Mutating an antibody Fv against a bacterial thioredoxin family protein

The target is a bacterial thioredoxin family protein, its residues written without a prefix: MVKIEVLGTGCKKCEALTEAAKTAVESLGLDGQIEKITAISEITKRGVMLTPALAVNGAVVVQGKVPDVDDLCALIKKASEK

The starting Fv, with heavy (H:) and light (L:) chains each numbered sequentially: VH: QVQLVQSGAELKKPGASVKLSCKASGYTFSDSFMSWVKQATGQGLEWIGEIAPGVNKVYYNEKFKGRATLTADKSTSTAYMELRSLRSEDSAVYFCARDSDPSGMDIWGTGTTVTVSS VL: DIQMTQSPSSLSASVGDRVTITCKASDHIDDHLAWYQQKPGQAPRLLISGGSTLQTGVPSRFSGSGTGKDYTLTISSLQPEDFATYYCQQDYSETDTFGGGTKVEIK

Predicted complex (target, then binder):
């Protein structure tokens, strides 16, 4: 099971990244859990400077942008294979 | 360098449609949202909507929903705004702008003037 | 929609004056607020993002402050090139909204 965290305070860009992450996990055929992290203290603890951000198994792979779904698939796949 | 190059001025009659283009260069087009902003002569800024090319989502100002259509072509890094059923109050300069995080439009096109007259 | 009430709508000031422009949101926008400068015939220029983050190349006399619903743009010592119209903008909700603008004129 791959742990996906979307970090952000609930803006439309955070929602777009969440939706893109759901699509990417489905496309990869992964059994993934997507959680939203909205508390500023928790976002800061993860070293996130720019929201929205995406973490895969605790590693931040995206900050401050909403990538193309294909790029997001590559990022999630690479991070999940560590 | 990051650039947004907008299409040329348009002269239209009431009831017509217009489709404006905004070609991006110098950054990864699908990483950022692209906003469209209207400014009539001597008036403030009015957000029309924005598109997230990477995830194919579009957000509209309710005032323009049903008349405006935002699209993007990732292969040419070009955003489009179509406005239908033009009226004289649609005469304005229309800007495209790259939306950055956490908020703010950090790169703007120079605008396209649309004039609607009988 | 979150309405942005910007005040004043215009002001006259002298070079060297401290200028304060306010923007009030109708609901909490969680620092999703930007400030823009616009001169006639030009596109707007982003000055401040995230309520308080100064953009590269913007003079340090510009500062942004505030949280929740109430935000302020301050120009600590007005310069001749600062005579322009200033706008705030929120992008917290699905609908972005701009304030009505503040025209800063030379006295």
């Amino acid at each position: 099971m791959v742990k996906i965290e979307v970090l952000g305070t609930g803006c439309k860009k955070c929602e777009a990244l969440t939706e893109a992450a759901k699509t990417a996990v489905e496309s990869l055929g992964l059994d993934g859990q997507i959680e939203k992290i909205t508390a500023i203290s928790e976002i800061t603890k993860r070293g996130v400077m720019l929201t929205p951000a995406l973490a895969v198994n605790g590693a931040v792979v995206v900050q401050g942008k909403v990538p193309d779904v294909d790029d997001l698939c590559a990022l999630i796949k690479k991070a999940s294979e560590k | 360098q990051v650039q947004l190059v907008q299409s040329g001025a348009e002269l239209k009659k009431p009831g017509a449609s217009v489709k404006l283009s905004c070609k991006a260069s110098g950054y990864t087009f699908s990483d950022s949202f692209m906003s469209w902003v209207k400014q009539a002569t001597g008036q403030g800024l009015e957000w029309i909507g924005e598109i997230a090319p990477g995830v194919n989502k579009v957000y509209y100002n309710e005032k323009f929903k049903g008349r405006a259509t935002l699209t993007a072509d990732k292969s040419t890094s070009t955003a489009y705004m179509e406005l239908r059923s033009l009226r004289s109050e649609d005469s304005a300069v229309y800007f495209c702008a790259r939306d950055s995080d956490p908020s703010g439009m950090d790169i703007w096109g120079t605008g396209t003037t649309v004039t609607v007259s009988s | 929609d979150i309405q942005m009430t910007q005040s004043p709508s215009s002001l006259s000031a002298s070079v060297g004056d401290r200028v304060t422009i306010t923007c009030k949101a109708s609901d909490h926008i969680d620092d999703h607020l930007a400030w823009y400068q616009q001169k006639p015939g030009q596109a707007p220029r982003l000055l401040i993002s995230g309520g308080s983050t100064l953009q590269t190349g913007v003079p340090s006399r510009f500062s942004g402050s505030g949280t929740g619903k109430d935000y302020t743009l301050t120009i600590s010592s007005l310069q001749p090139e600062d005579f322009a119209t200033y706008y705030c903008q929120q992008d917290y909700s699905e609908t972005d909204t701009f304030g009505g603008g503040t025209k800063v004129e030379i006295k």

Nothing here was measured, and every structure and effect on binding is a computed prediction.

H:F33, in CDR-H1, rests against the target's K13 and V66. Is the H:F33Y mutant expected to bind less well than its parent, the starting design?

Prediction: Yes, less well, and the parent stays. The mutant cannot be placed reliably on the target, so its contacts are unknown. Tyrosine adds only a hydroxyl, which suggests that this site has little room or little tolerance for a polar group.

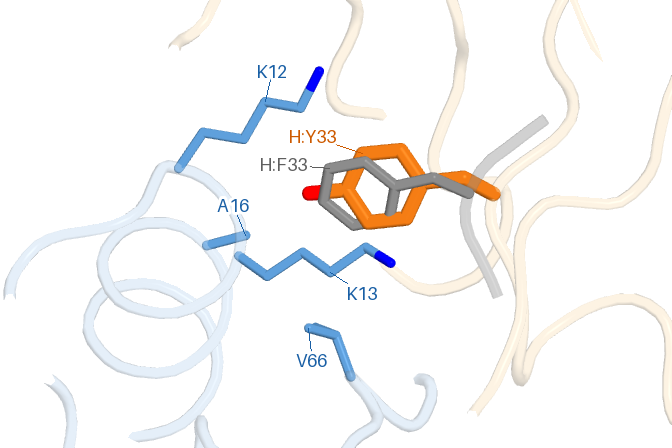
H:F33Y beside target K12, K13, A16 and V66, with the old side chain in gray, the new one in orange and target residues in blue. The close-ups each come from a single predicted structure, whose polar contacts are dashed; the description keeps to bonds found in a majority of the models.

H:G54, in CDR-H2, shares a backbone-to-backbone hydrogen bond with the target's V69. If I introduce H:G54N, does predicted binding go down?

Prediction: Yes, it drops, and glycine stays. No dependable structure of the complex emerges. With the two backbones so close, asparagine may be too bulky to fit without disturbing the loop.

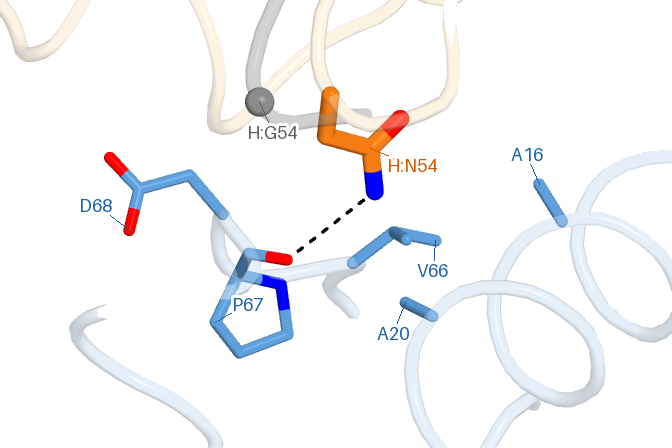
H:G54N with target A16, A20, V66, P67 and D68.

H:S30, in CDR-H1, only grazes the target's V66, P67 and D68. If H:S30R were the only difference from the parent, would predicted binding remain the same?

Prediction: Yes, about the same, and the mutation is not kept. Arginine lies against D68 and forms a salt bridge with it. H:D31 gains a hydrogen bond to the D68 backbone, H:D101 pairs with K13, and L:Y92 meets C11. However, H:D31 loses its packing and salt bridge with K65 and its backbone bond with V66, so gains and losses plausibly cancel.

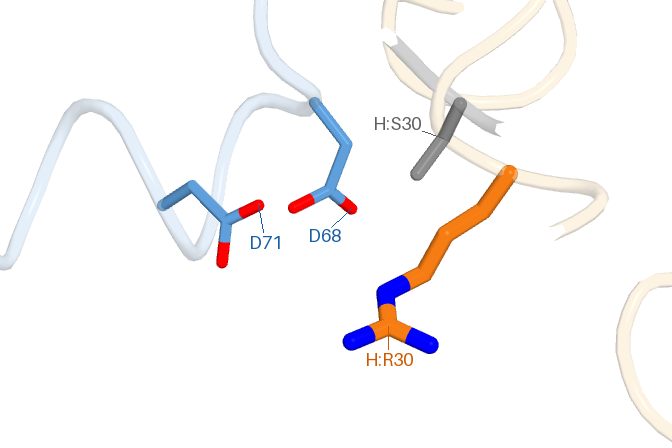
H:S30R with target D68 and D71.

H:G54 still holds its backbone hydrogen bond to the target's V69. What's the verdict on H:G54S?

Prediction: Neutral. Binding is essentially unchanged, and the parent stays. In place of the V69 bond, serine touches V66 and hydrogen-bonds to its backbone. H:D101 meets T51, while H:F33 loses V66. Serine apparently fits where the larger asparagine does not, but merely trades one interaction for another.

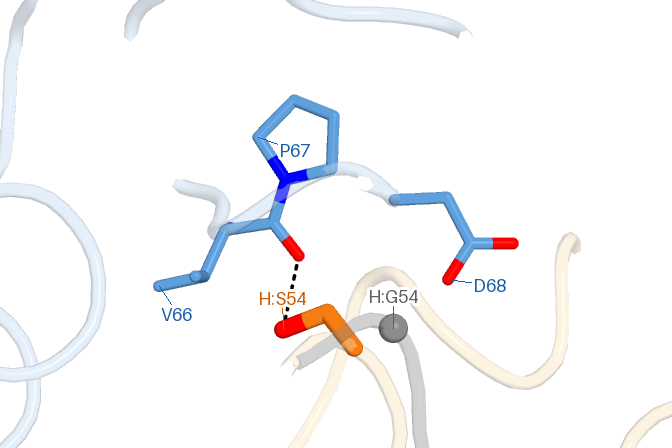
H:G54S with target V66, P67 and D68.

The ring of H:F33 lies against the target's positively charged K13 and nonpolar V66. Is the H:F33D mutant expected to bind less well than the parent?

Prediction: Yes, less well, so phenylalanine remains. The mutant's position on the target is uncertain. Aspartate could in principle pair with lysine, but the result suggests that covering V66 and the hydrocarbon stem of K13 matters more here.

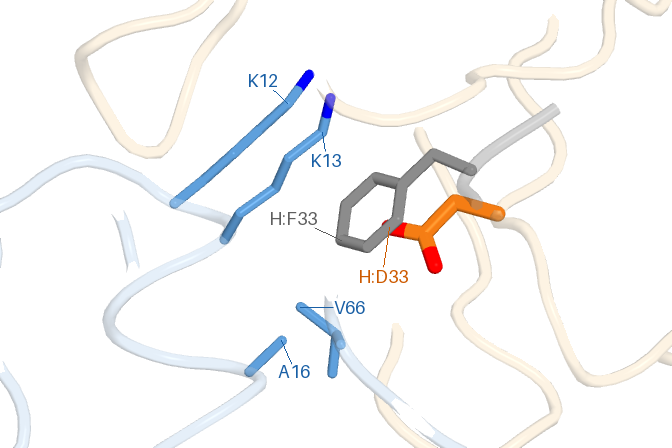
H:F33D with target K12, K13, A16 and V66.

H:D101, in CDR-H3, makes only glancing contact with the target's K13, T51 and G64. If I introduce H:D101A, does predicted binding go down?

Prediction: No, it goes up, and this mutant becomes the parent. Alanine settles against G64, and L:Y92 gains contact with C11. A carboxylate is costly to strip of water when it has no steady partner, and a small nonpolar side chain probably avoids that cost.

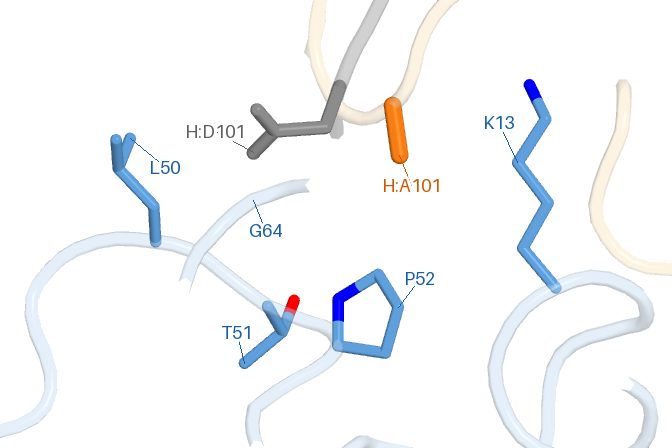
H:D101A with target K13, L50, T51, P52 and G64.

L:D30, in CDR-L1, just brushes the target's T9. If L:D30H were the only difference from the parent, would predicted binding remain the same?

Prediction: No, it would increase, and L:D30H joins H:D101A in the parent. Histidine makes no consistent contact with the target in this mutant, so the contacts do not explain the gain. Removing a negative charge from the rim of the interface is one possible cause.

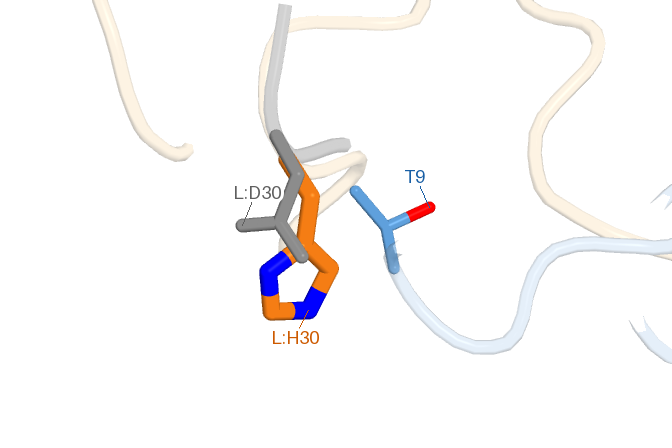
L:D30H with target T9.

H:K57, in CDR-H2, lies against the target's E19 and forms a salt bridge with it. What's the verdict on H:K57Y?

Prediction: Unfavourable, with much weaker binding, so lysine stays. No trustworthy bound arrangement is found. Tyrosine cannot supply a positive charge, which suggests that pairing with this helix glutamate is an important anchor.

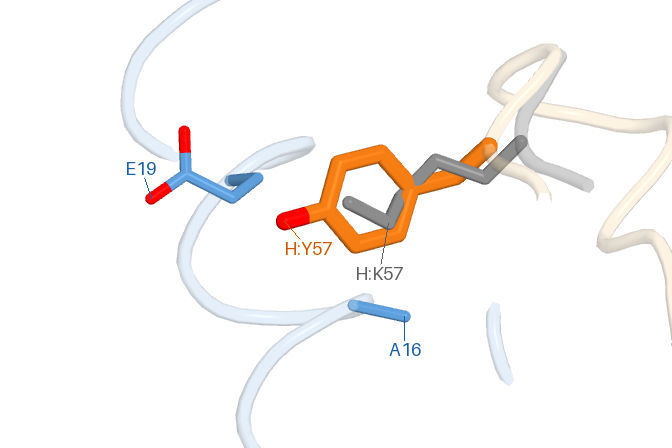
H:K57Y with target A16 and E19.

H:E50, also in CDR-H2, forms a salt bridge with the target's K12. Is the H:E50W mutant expected to bind less well than the parent?

Prediction: Yes, far less well, and the mutation is dropped. The complex is too uncertain to read contacts from. Tryptophan removes a countercharge for K12, and its large ring may also crowd the space that the lysine occupies.

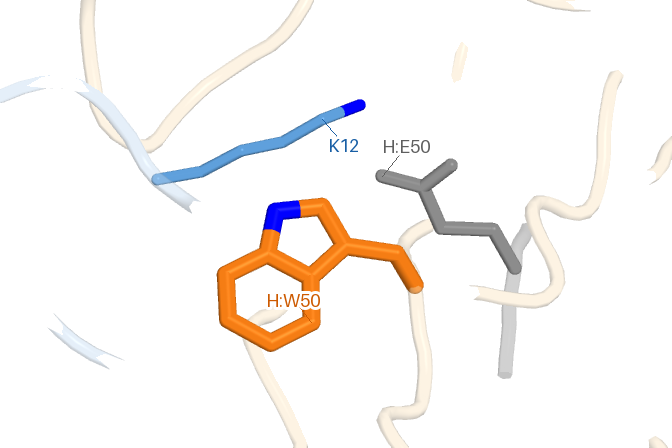
H:E50W with target K12.

L:E94, in CDR-L3, hydrogen-bonds through its backbone to the target's K12. If I introduce L:E94R, does predicted binding go down?

Prediction: Yes, it drops, and glutamate stays. Arginine finds a salt bridge with E15, but the bond to K12 disappears and H:V55 loses contact with V66. Reversing the charge probably makes the surroundings less welcoming to K12, at a cost the new ion pair does not repay.

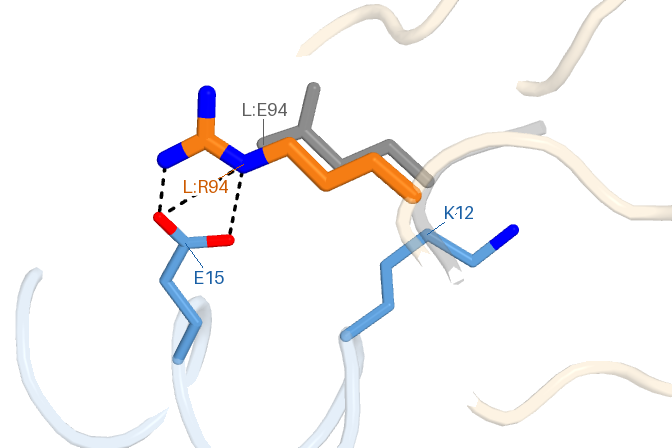
L:E94R with target K12 and E15.

H:S103, in CDR-H3, scarcely reaches the target's K13. If H:S103I were the only difference from the parent, would predicted binding remain the same?

Prediction: No, it would decrease, so the parent stands. Isoleucine finds no lasting contact with the target, and the backbone of H:S100 loses a hydrogen bond to K13. The branched side chain may shift the loop while offering nothing in return.

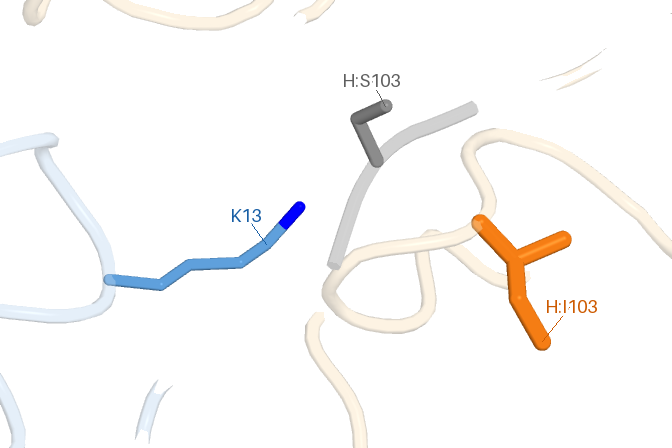
H:S103I with target K13.

In the current parent, H:F33 touches the target's K12, K13 and V66. What's the verdict on H:F33I?

Prediction: Unfavourable, with far weaker binding, and phenylalanine is retained. The mutant has no convincing placement on the target. Since isoleucine is also nonpolar, hydrophobicity alone seems insufficient, and the reach and flat face of the ring probably matter.

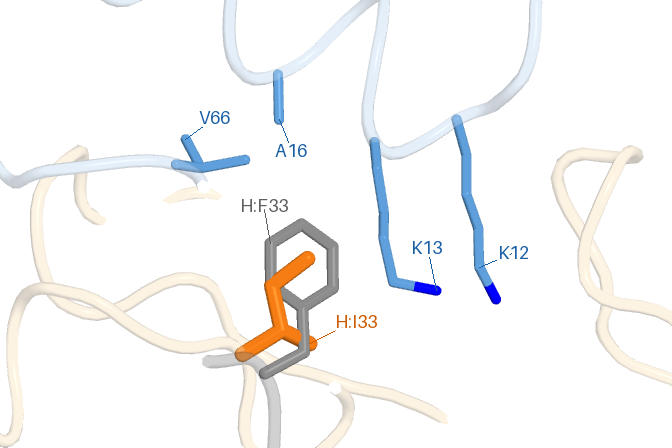
H:F33I with target K12, K13, A16 and V66.

L:S93, in CDR-L3, has only marginal contact with the target's K12. Is the L:S93E mutant expected to bind less well than the parent?

Prediction: Yes, less well, and serine stays. Glutamate also hardly reaches K12 and forms no salt bridge, while H:V55 loses contact with V69. The local contacts offer no clear explanation, though another unpaired acid near L:E94 and L:D96 may be unfavourable.

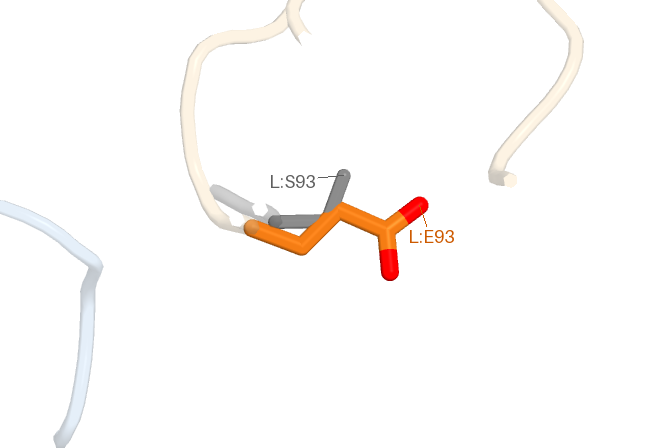
Close-up of L:S93E, with no target residue near enough to be drawn.

H:V55, in CDR-H2, sits against the target's V66 and V69. If I introduce H:V55I, does predicted binding go down?

Prediction: No, it goes up, and H:V55I is carried forward with H:D101A and L:D30H. Isoleucine keeps both valine contacts and also reaches A16 and A20 on the target's helix. H:S30 now touches D68 and H:D31 hydrogen-bonds to the D68 backbone, although H:S100 loses its bond to K13. The extra carbon likely fills this nonpolar patch more completely.

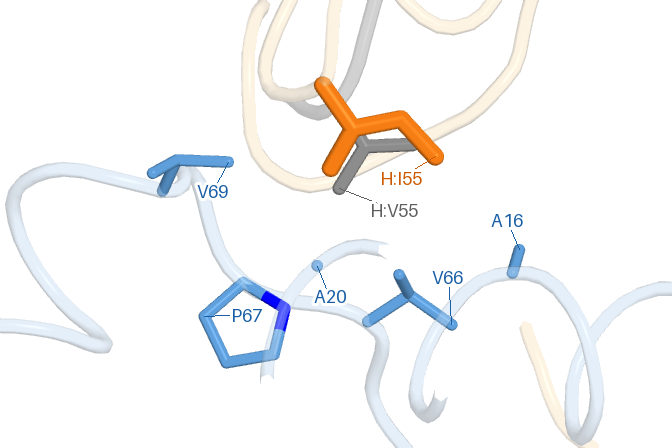
H:V55I with target A16, A20, V66, P67 and V69.

H:I55 now spans the target's A16, A20, V66 and V69. If H:I55F were the only difference from the parent, would predicted binding remain the same?

Prediction: No, it would decrease sharply, so isoleucine stays. Phenylalanine retains A16, V66 and V69 but loses A20. The hydrogen bonds from H:S30 and H:D31 to D68 disappear, as does the packing of L:H32 against T9, while H:P102 gains L50. The ring seems too large for the patch and may push the Fv out of register.

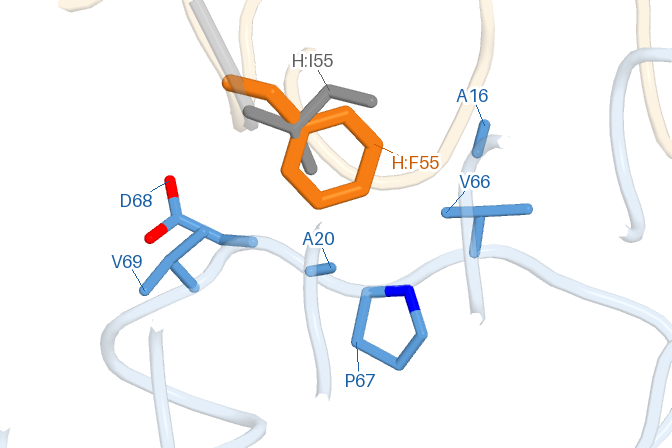
H:I55F with target A16, A20, V66, P67, D68 and V69.

H:Y59, in CDR-H2, lies alongside the target's K12. What's the verdict on H:Y59R?

Prediction: Unfavourable, with much weaker binding, and tyrosine is kept. How the mutant would sit on the target is unresolved. Arginine replaces an aromatic surface with a positive charge beside a lysine, so lost packing and repulsion are both plausible causes.

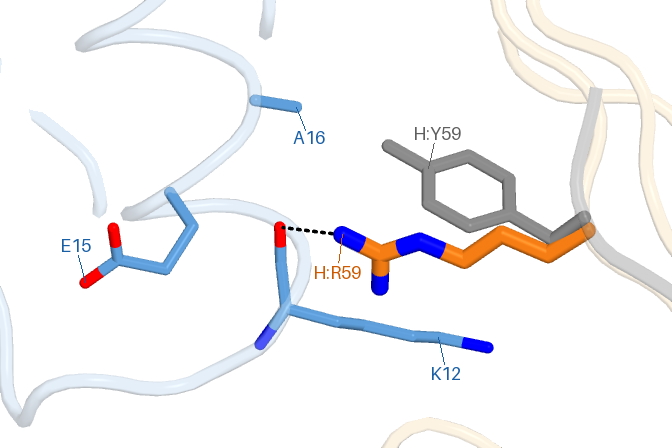
H:Y59R with target K12, E15 and A16.

With H:D101A, L:D30H and H:V55I in place, H:F33 still contacts the target's K13 and V66. Is H:F33Y on this background expected to bind less well than the parent?

Prediction: Yes, far less well, and the parent is unchanged. Once again there is no reliable complex to inspect. A loss on both backgrounds suggests that the site itself disfavours the hydroxyl.

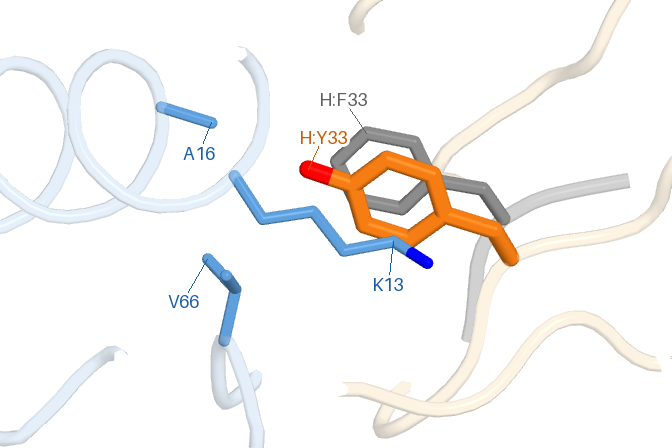
H:F33Y with target K13, A16 and V66.

L:D96, in CDR-L3, forms a salt bridge with the target's K12. If I introduce L:D96W, does predicted binding go down?

Prediction: Yes, it drops steeply, and aspartate stays. Tryptophan touches K12 but cannot pair with its charge. L:D91 also loses its salt bridge with K13, and L:H30 and L:H32 lose their packing against T9, although H:F33 gains A16. The bulky ring probably disrupts the acidic setting of both lysines.

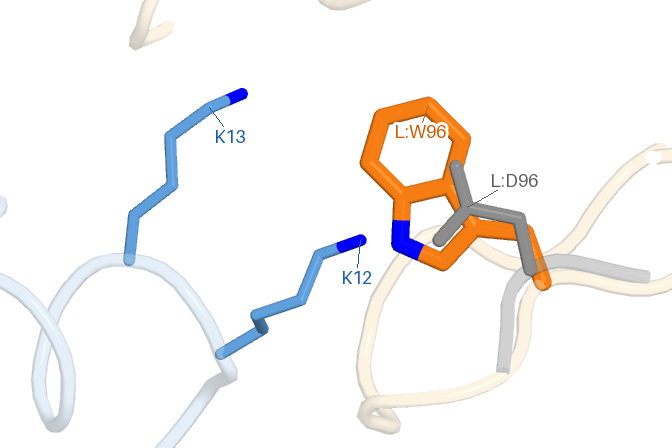
L:D96W with target K12 and K13.

The best design carries H:V55I, H:D101A and L:D30H. Its interface is modelled with confidence, and it is predicted to bind far better than the starting Fv.

Its sequence is: VH: QVQLVQSGAELKKPGASVKLSCKASGYTFSDSFMSWVKQATGQGLEWIGEIAPGINKVYYNEKFKGRATLTADKSTSTAYMELRSLRSEDSAVYFCARDSAPSGMDIWGTGTTVTVSS VL: DIQMTQSPSSLSASVGDRVTITCKASDHIHDHLAWYQQKPGQAPRLLISGGSTLQTGVPSRFSGSGTGKDYTLTISSLQPEDFATYYCQQDYSETDTFGGGTKVEIK

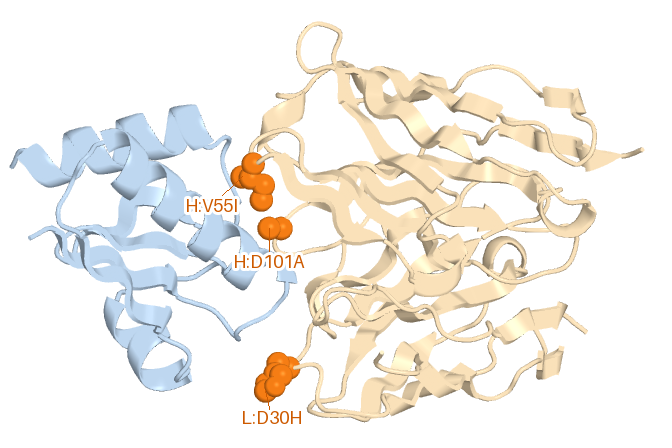
The whole final complex, with the target in pale blue, the binder in pale orange and the side chains from H:V55I, H:D101A and L:D30H as orange spheres.

The predictions favour a binder that surrounds the target's K12 and K13 with acids and aromatic rings. H:E50 and L:D96 pair with K12, and H:D99 and L:D91, neither of which is mutated here, pair with K13. H:Y59 flanks K12, while H:F33 covers K13 and V66 and is preferred to tyrosine, aspartate or isoleucine. Farther along the helix, the target's E19 appears to need the positive charge of H:K57.

The nonpolar patch of A16, A20, V66 and V69 is best served by H:I55, with valine apparently too small and phenylalanine too large. The neighbouring H:54 does best as glycine or serine. Alanine at H:101 and histidine at L:30 are favoured over loosely engaged aspartates. In the final model they touch K13 and T9 respectively, though the reason for the histidine's benefit remains uncertain.

The predictions argue against replacing salt-bridge partners with large aromatics, placing arginine near K12, and putting isoleucine at H:103 or another acid at L:93. They also give no reward for a new salt bridge at H:30 or L:94 that comes at the expense of existing contacts.